The target was the YjcQ protein: MNIKDQLRKNKFIKNNGAVIRAINLLRTDYVNLVDVTAALEPQIAENEALDSLNYLLEGGYIRLVKIRSEQAVECIGDDYTQLAGKLTAKGIQLVNGAIEDPCIDL

The starting nanobody, numbered sequentially along its chain, was: QVQLQESGGGLVQAGGSLRLSCAASAAISSDYAMGWYRQAPGKERAAAAAATSSGVSFAADSVKGRFTISRDNAKNTVYLQMNSLKPEDTAVYYCAAYDILDGASSYWGQGTQVTVSS

Folding the sequences together gives this model.
């Protein structure tokens, strides 16, 4: 693995931590995903934040709903601006250190 | 070492307003979000509002439209303007600073009591 690939892997791992910490700011409420991506710019680009959001969703650390209907969704899809996220119990265990994920730097 | 000091709490009638201030003893890195958390009697501490250094703000649904967070980076201070107060807003309000990018240690104030009488 070359140095560029290693830097991308390290950035992804750090980004995952930053994204889950941003969602954890309101732990008990849903956070609009547009606010998550805006809060992390410019240090984390929008596409990088979306990549991390997808990882956290597939890992079971967050759940997503549509803002208007509060209907649960299983994927981010094409338009994340209509979505909000919240930590699952597994996500809370992760941020509290009860479990670990080698791809998340907390 | 940064210390956070809250002020502006007190007793207020329902429908009234209060403005909380939180001063940091030194400049806080732009990587930190700053916010207000509250703990009502018999309940867990919950976020009320938070803001990044770039001005992105977050607010709990229970306070949206009534509470406004603002941040003055030059003064190392964050404010919470609380309008249309209700008895259920009665709580100890804590100021906190969190490093959301790198996960460094957080800082917490000692808390200020807000009591809303009916």
């Amino acid at each position: 693995m070359n140095i560029k690939d290693q830097l991308r892997k390290n950035k992804f791992i750090k980004n995952n931590g930053a994204v889950i910490r941003a969602i954890n700011l309101l732990r008990t409420d849903y956070v609009n995903l547009v606010d998550v991506t805006a809060a992390l710019e410019p240090q984390i680009a929008e596409n990088e934040a979306l990549d991390s959001l997808n990882y956290l969703l597939e890992g079971g650390y967050i759940r997503l709903v549509k803002i208007r209907s509060e209907q649960a969704v299983e994927c981010i899809g094409d338009d994340y601006t209509q979505l909000a996220g919240k930590l699952t119990a597994k996500g809370i265990q992760l941020v509290n250190g009860a479990i670990e994920d080698p791809c998340i730097d907390l | 070492q940064v210390q956070l000091q809250e002020s502006g709490g007190g007793l207020v009638q329902a429908g009234g307003s209060l403005r909380l201030s939180c001063a940091a003893s030194a400049a806080i890195s732009s990587d930190y979000a700053m916010g207000w958390y509250r703990q009502a009697p018999g309940k867990e501490r919950a976020a009320a509002a938070a803001a990044t250094s770039s001005g992105v703000s977050f607010a709990a649904d229970s306070v949206k439209g009534r509470f406004t967070i603002s941040r003055d980076n030059a003064k190392n201070t964050v404010y919470l303007q609380m309008n249309s107060l209700k008895p259920e807003d009665t709580a100890v309000y804590y100021c906190a600073a969190y490093d959301i990018l790198d996960g460094a240690s957080s800082y917490w104030g000692q808390g200020t009591q807000v009591t809303v009488s009916s």

All structures and outcomes described here were computed from models of the interface, not measured.

## Variant 1: positions 54 and 58

With p.Ser54Thr and p.Phe58Arg, both in CDR2, the nanobody was expected to be a weaker binder than the starting design, which remained the incumbent. Phe58 had rested against the target's Leu25, Leu26, Val31, Asp35 and Ala39. Arginine formed a salt bridge with Asp35 and a hydrogen bond to the Tyr30 backbone, but let go of Leu25 and Ala39. Thr54, like serine, only grazed the target. The new polar bonds may not have repaid the lost hydrophobic contact.

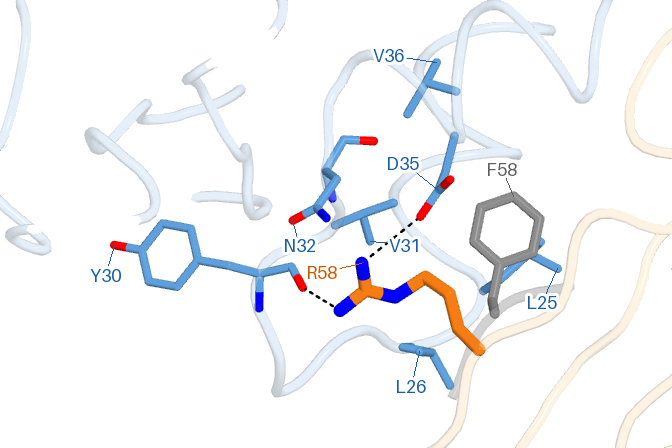
The p.Phe58Arg swap is shown with the old side chain gray, the new one orange, and target residues including Leu25, Tyr30 and Asp35 blue. The close-ups each come from a single predicted structure, whose polar contacts are dashed; the text counts only contacts that most of the models share.

## Variant 2: position 101

The CDR3 swap p.Leu101Phe left predicted binding about the same, and the incumbent stayed. Phenylalanine preserved the backbone hydrogen bond to target Arg21 and the packing against Gln43 and Ile44, and also reached Leu40. The binder's neighbouring Ile100, however, lost contact with target Leu25, possibly cancelling the gain.

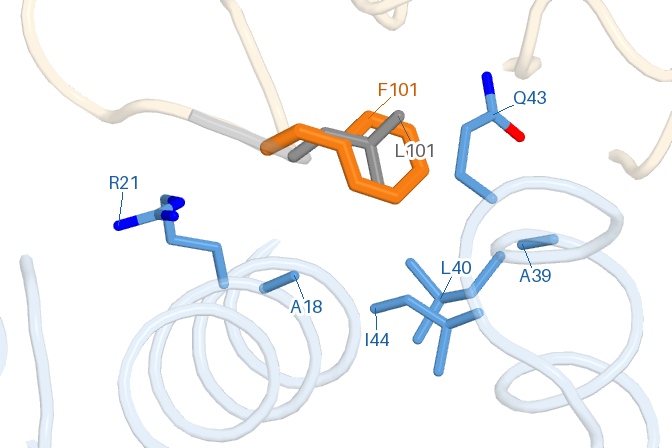
The p.Leu101Phe swap appears with target Arg21, Leu40, Gln43 and Ile44.

## Variant 3: positions 100 and 103

Combining p.Ile100Thr and p.Gly103Ser in CDR3 gave what was expected to be a far weaker binder. It could not be placed reliably on the target, so its contacts were unknown. Ile100 had lain against target Arg21, Leu25 and Leu40, while Gly103 only brushed Arg21. A smaller, polar residue at 100 or the loss of glycine's backbone freedom could have been responsible.

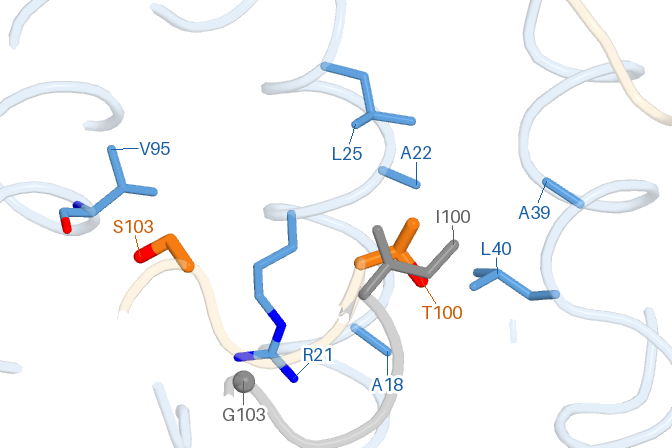
The p.Ile100Thr and p.Gly103Ser variant is laid onto the earlier design's pose, beside target Arg21, Leu25 and Leu40.

## Variant 4: positions 33 and 58

The variant carrying p.Ala33Leu in CDR1 and p.Phe58Lys in CDR2 was expected to bind much more weakly. Leu33 met target Leu25 as alanine had, but Lys58 retained only Leu26 from the patch that phenylalanine had covered, and binder Val56 lost target Ala39. New CDR3 contacts with target Arg21 and Ala22 did not compensate. Uncovering the patch was a plausible cause, although the larger residue at 33 could have contributed.

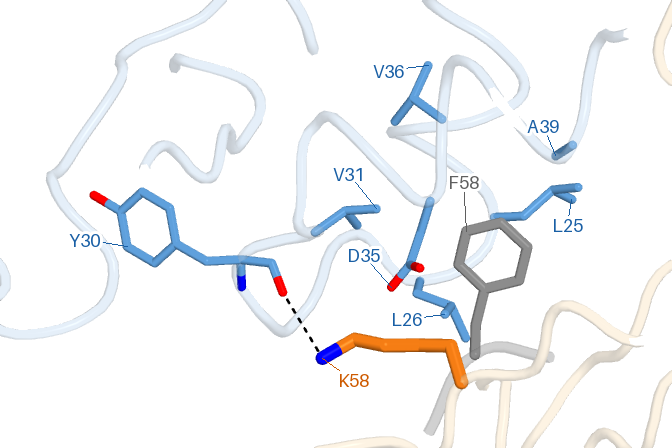
Target Leu25, Leu26, Val31, Asp35 and Ala39 are drawn around p.Phe58Lys.

## Variant 5: position 57

Predicted binding was essentially unchanged by p.Ser57Thr in CDR2, and the swap was not kept. Serine and threonine both made only glancing contact with target Asp35, so the added methyl group apparently had little to engage.

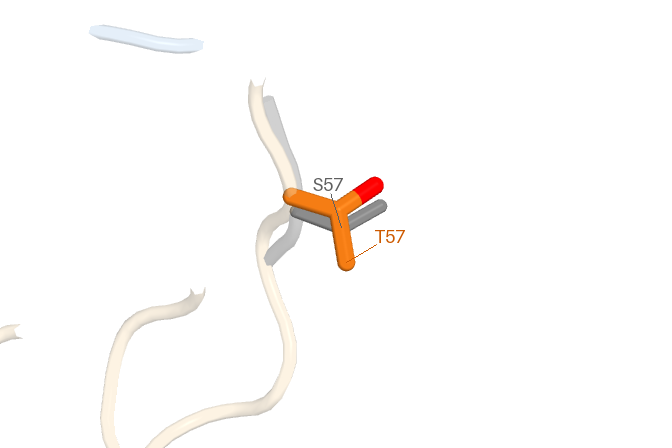
The p.Ser57Thr swap is shown with no target residue near enough to draw.

## Variant 6: position 101

With p.Leu101Ile in CDR3, the design was expected to be a stronger binder, and it became the incumbent. Isoleucine kept the backbone hydrogen bond to target Arg21 and the contact with Gln43, while exchanging Ile44 for Leu40. Reaching Leu40 could not be the whole explanation, since phenylalanine had done so without benefit. The compact, beta-branched side chain may have fitted there with less disturbance to its neighbours.

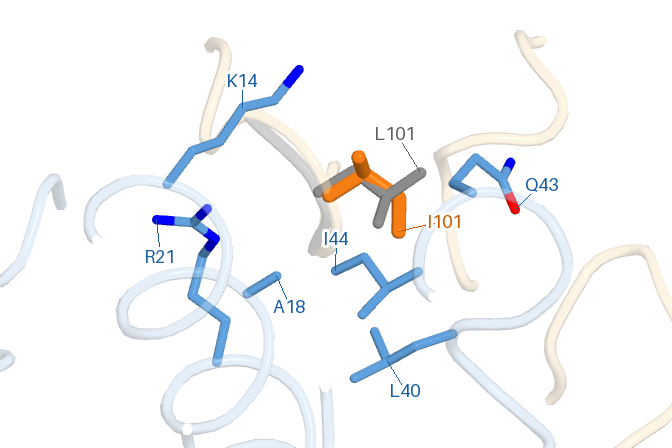
The p.Leu101Ile swap is seen beside target Arg21, Leu40, Gln43 and Ile44.

## Variant 7: positions 58 and 103

Together, p.Phe58Trp in CDR2 and p.Gly103Ile in CDR3 were expected to make a far weaker binder. No dependable model of the complex emerged, so contacts could not explain the result. Tryptophan might have been too bulky for the patch around target Leu25 and Leu26, or isoleucine might have strained a loop that needed glycine.

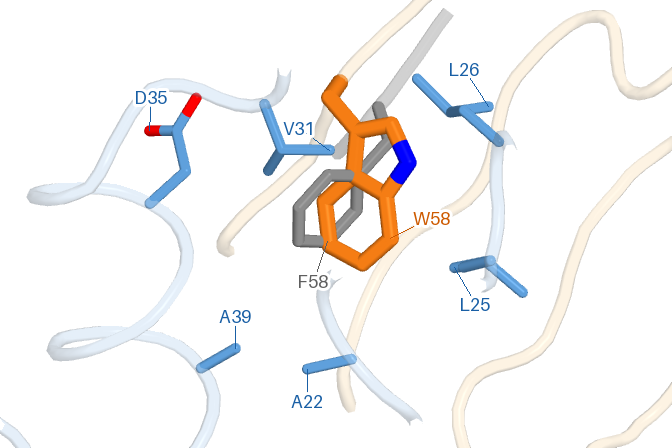
The p.Phe58Trp swap is drawn with target Leu25, Leu26, Val31 and Asp35.

## Variant 8: positions 54 and 58

The CDR2 pair p.Ser54Asn and p.Phe58Ile yielded a predicted stronger binder, and both swaps were carried forward. Where serine had scarcely reached target Ala38, the longer asparagine hydrogen-bonded to the backbone of Ala38 and Glu41. Ile58 gave up Ala39 but still covered Leu25, Leu26, Val31 and Asp35, and binder Ile100 picked up packing against target Arg21. Adding polar bonds while keeping the hydrophobic patch covered probably helped, though neither swap was tested alone.

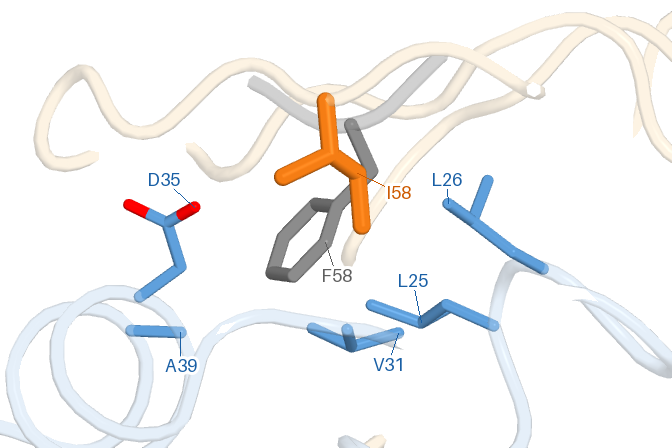
Target Leu25, Leu26, Val31, Asp35 and Ala39 accompany p.Phe58Ile.

## Variant 9: positions 98 and 102

After p.Tyr98Ile and p.Asp102Glu in CDR3, the nanobody was expected to bind more strongly and took over as incumbent. In the previous incumbent, Tyr98 had hydrogen-bonded to target Arg27; isoleucine instead settled against Leu25, as did binder Ala50. Glu102 maintained aspartate's salt bridge to target Lys14 with a longer reach. Better enclosure of Leu25, a more comfortable ion pair, or both could account for the gain.

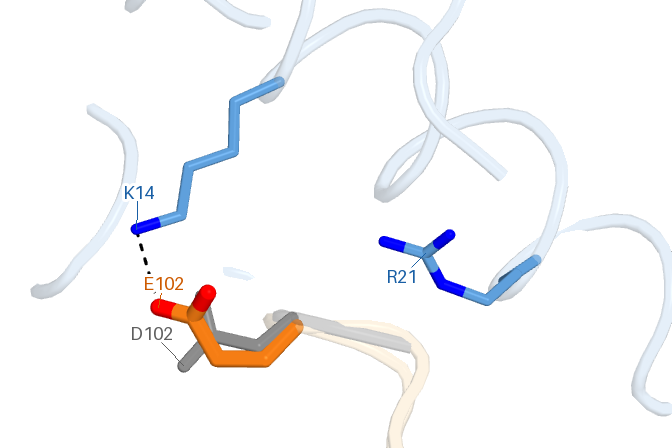
The p.Asp102Glu swap is shown with target Lys14 and Arg21.

## Variant 10: positions 59 and 101

Introducing p.Ala59Arg in CDR2 and p.Ile101Pro in CDR3 produced a much weaker predicted binder. Residue 59 remained at the margin of target Leu26. Pro101 kept the backbone hydrogen bond to target Arg21 but lost the packing against Leu40 and Gln43, and binder Ile100 traded Leu40 for Ala22. This suggested that the backbone bond was insufficient without side-chain packing, although a cost from Arg59 could not be excluded.

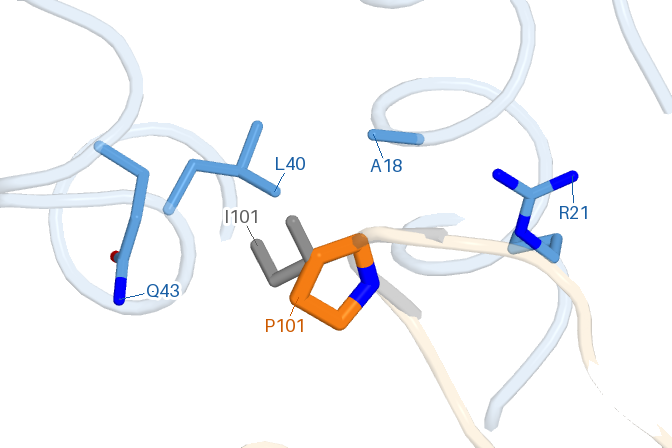
The p.Ile101Pro swap appears beside target Ala18, Arg21, Leu40 and Gln43.

## Variant 11: positions 100 and 102

The CDR3 swaps p.Ile100Leu and p.Glu102Lys were expected to leave binding comparable, and the incumbent stood. Leucine reproduced isoleucine's contacts with target Arg21, Leu25 and Leu40. Lys102 lost the salt bridge to Lys14 and merely skimmed Arg21. Tolerance of this charge reversal implied that the bridge mattered little, unless leucine had offset its loss.

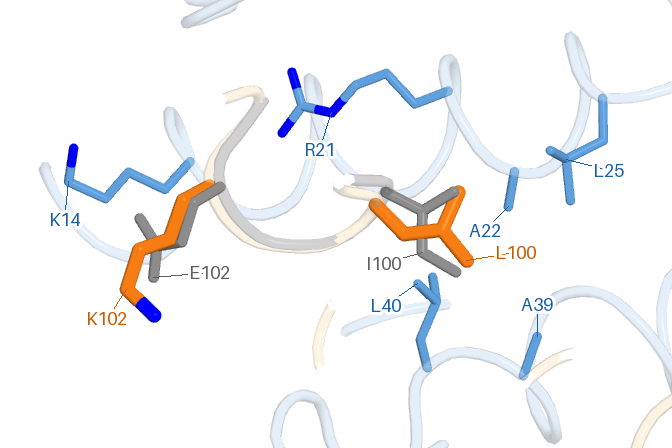
Both p.Ile100Leu and p.Glu102Lys are drawn with target Lys14, Arg21, Leu25 and Leu40.

## Variant 12: position 52

The single CDR2 swap p.Thr52Glu was expected to give a far weaker binder. Threonine had sat against target Ala39; glutamate instead contacted Leu25 and formed a salt bridge with Arg21, and the nanobody shifted on the target. Binder Ala33 lost its packing on Leu25, while Tyr37 and Asn54 lost hydrogen bonds to the target backbone at Leu25 and Ala38, respectively. Binder Val56 reached target Leu40, and Asp61 bonded to Asn32 but also approached the like-charged Asp35. The new ion pair seemed to come at the expense of the surrounding fit.

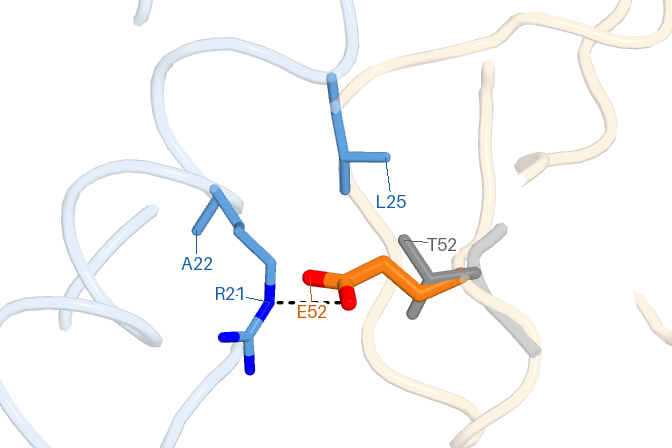
For p.Thr52Glu, the old binder is laid onto the new pose beside target Arg21, Ala22 and Leu25.

## Variant 13: positions 58 and 98

With p.Ile58Arg in CDR2 and p.Ile98Thr in CDR3, a weaker binder was expected. Arginine again bonded to the target's Tyr30 backbone and kept Leu26 and Val31, but lost Leu25 and Asp35. Thr98 still touched Leu25. In the framework, Asp61 gained packing against target Asp29, while Tyr37 lost its bond to the Leu25 backbone. As in the other variants with a positive charge at 58, a looser hold on Leu25 was a likely factor.

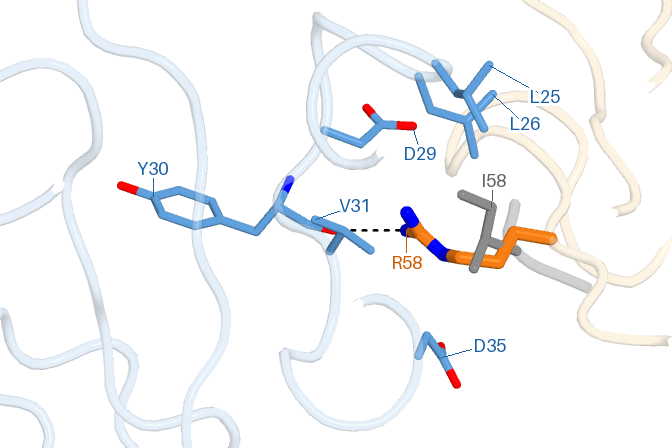
Target Leu25, Leu26, Tyr30, Val31 and Asp35 are shown around p.Ile58Arg.

## Variant 14: position 99

The p.Asp99Glu variant, altered in CDR3, was expected to bind more weakly than the incumbent. The backbone of Asp99 had hydrogen-bonded to target Arg21, whereas Glu99 hardly met that residue, and binder Ile101 lost target Leu40. Since the charge was unchanged, the extra methylene group may have altered the loop's shape.

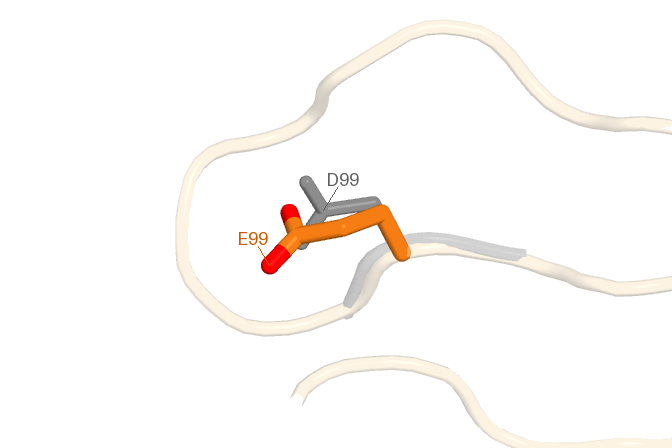
The p.Asp99Glu swap is shown without target residues, none being close enough to draw.

## Variant 15: positions 52 and 102

Pairing p.Thr52Tyr in CDR2 with p.Glu102His in CDR3 weakened predicted binding. Tyrosine kept target Ala39 and added Leu25, while histidine gave up the Lys14 salt bridge for a marginal contact with Arg21. Because losing that bridge had been tolerated in variant 11, bulk at 52 was a reasonable suspect, but the contacts did not settle the matter.

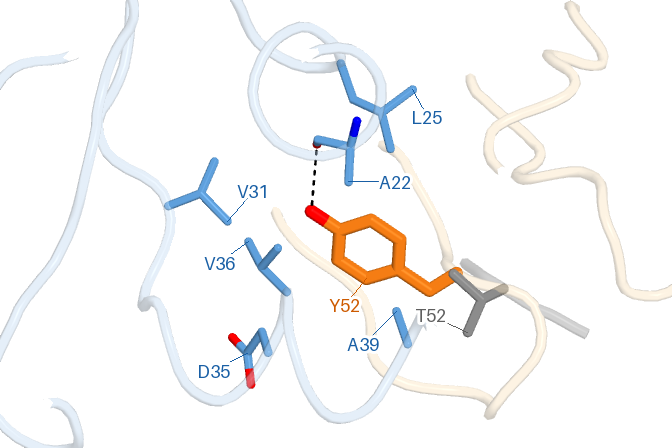
The p.Thr52Tyr swap is seen with target Ala22, Leu25, Asp35 and Ala39.

## Variant 16: positions 56 and 100

The design bearing p.Val56Lys in CDR2 and p.Ile100Tyr in CDR3 was expected to be a much weaker binder. Tyrosine retained isoleucine's contacts, added target Ala22 and Ala39, and hydrogen-bonded to the Ala39 backbone. Lys56, however, kept only Ala38, losing Asp35 and Ala39. Elsewhere in CDR2, Ala50 lost target Leu25, Ile58 lost Val31, and Asn54 lost a bond it had by then formed to the Ala39 backbone. Either the lysine or crowding by the tyrosine could have loosened that loop.

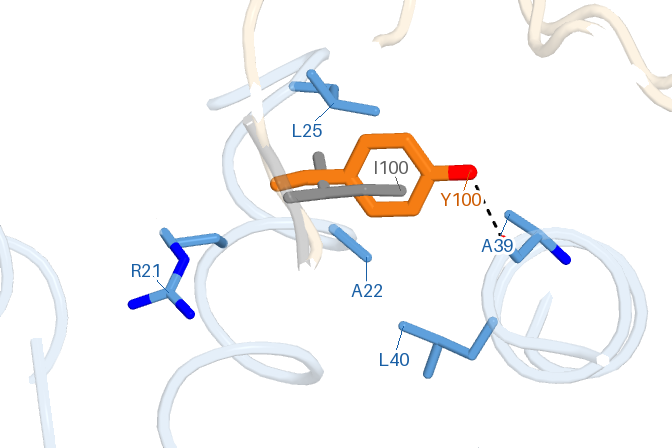
Target Arg21, Ala22, Leu25, Ala39 and Leu40 are drawn around p.Ile100Tyr.

## The final design

The best design was variant 9, carrying p.Ser54Asn, p.Phe58Ile, p.Tyr98Ile, p.Leu101Ile and p.Asp102Glu. Its interface was modelled with confidence, and it was expected to be a far stronger binder than the starting nanobody.

Its sequence was: QVQLQESGGGLVQAGGSLRLSCAASAAISSDYAMGWYRQAPGKERAAAAAATSNGVSIAADSVKGRFTISRDNAKNTVYLQMNSLKPEDTAVYYCAAIDIIEGASSYWGQGTQVTVSS

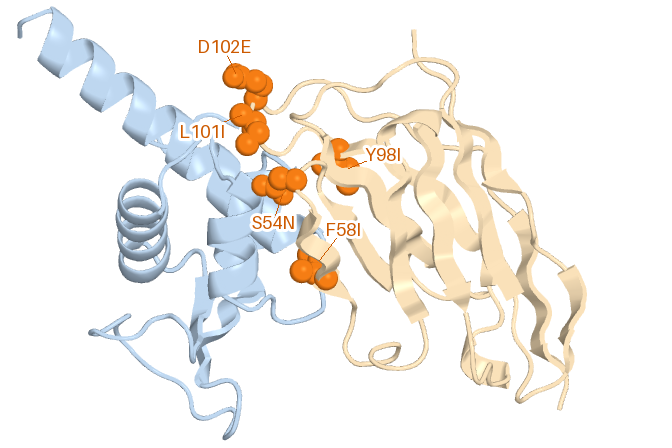
The whole final complex is shown with the target pale blue, the binder pale orange, and side chains that differ from the start as orange spheres.

## What YjcQ wanted from a binder

The predictions favored moderately sized aliphatic side chains over the target's Leu25, Leu26, Val31, Ala39 and Leu40. Binder Val56, Ile58, Ile98, Ile101 and isoleucine or leucine at 100 supplied these, with Ala33 and Ala50 also lying against Leu25. Position 52 was best served by the small, neutral threonine.

The favored polar contacts largely involved backbone atoms: binder Tyr37 bonded to the target's main chain at Leu25, Asn54 to that of Ala38, Ala39 and Glu41, and the main chain of binder residues 99 to 101 to target Arg21. Aspartate was preferred to glutamate at 99, whereas the salt bridge from Glu102 to target Lys14 appeared dispensable.

The clearest swap to avoid was glutamate at 52. Evidence from paired swaps, and therefore less certain, also argued against positive charge at 56 or 58, tryptophan at 58, tyrosine at 52 or 100, threonine at 100, proline at 101, and replacing Gly103. Throughout, variants that gained a salt bridge or hydrogen bond while losing established packing around target Leu25 were predicted to bind more weakly.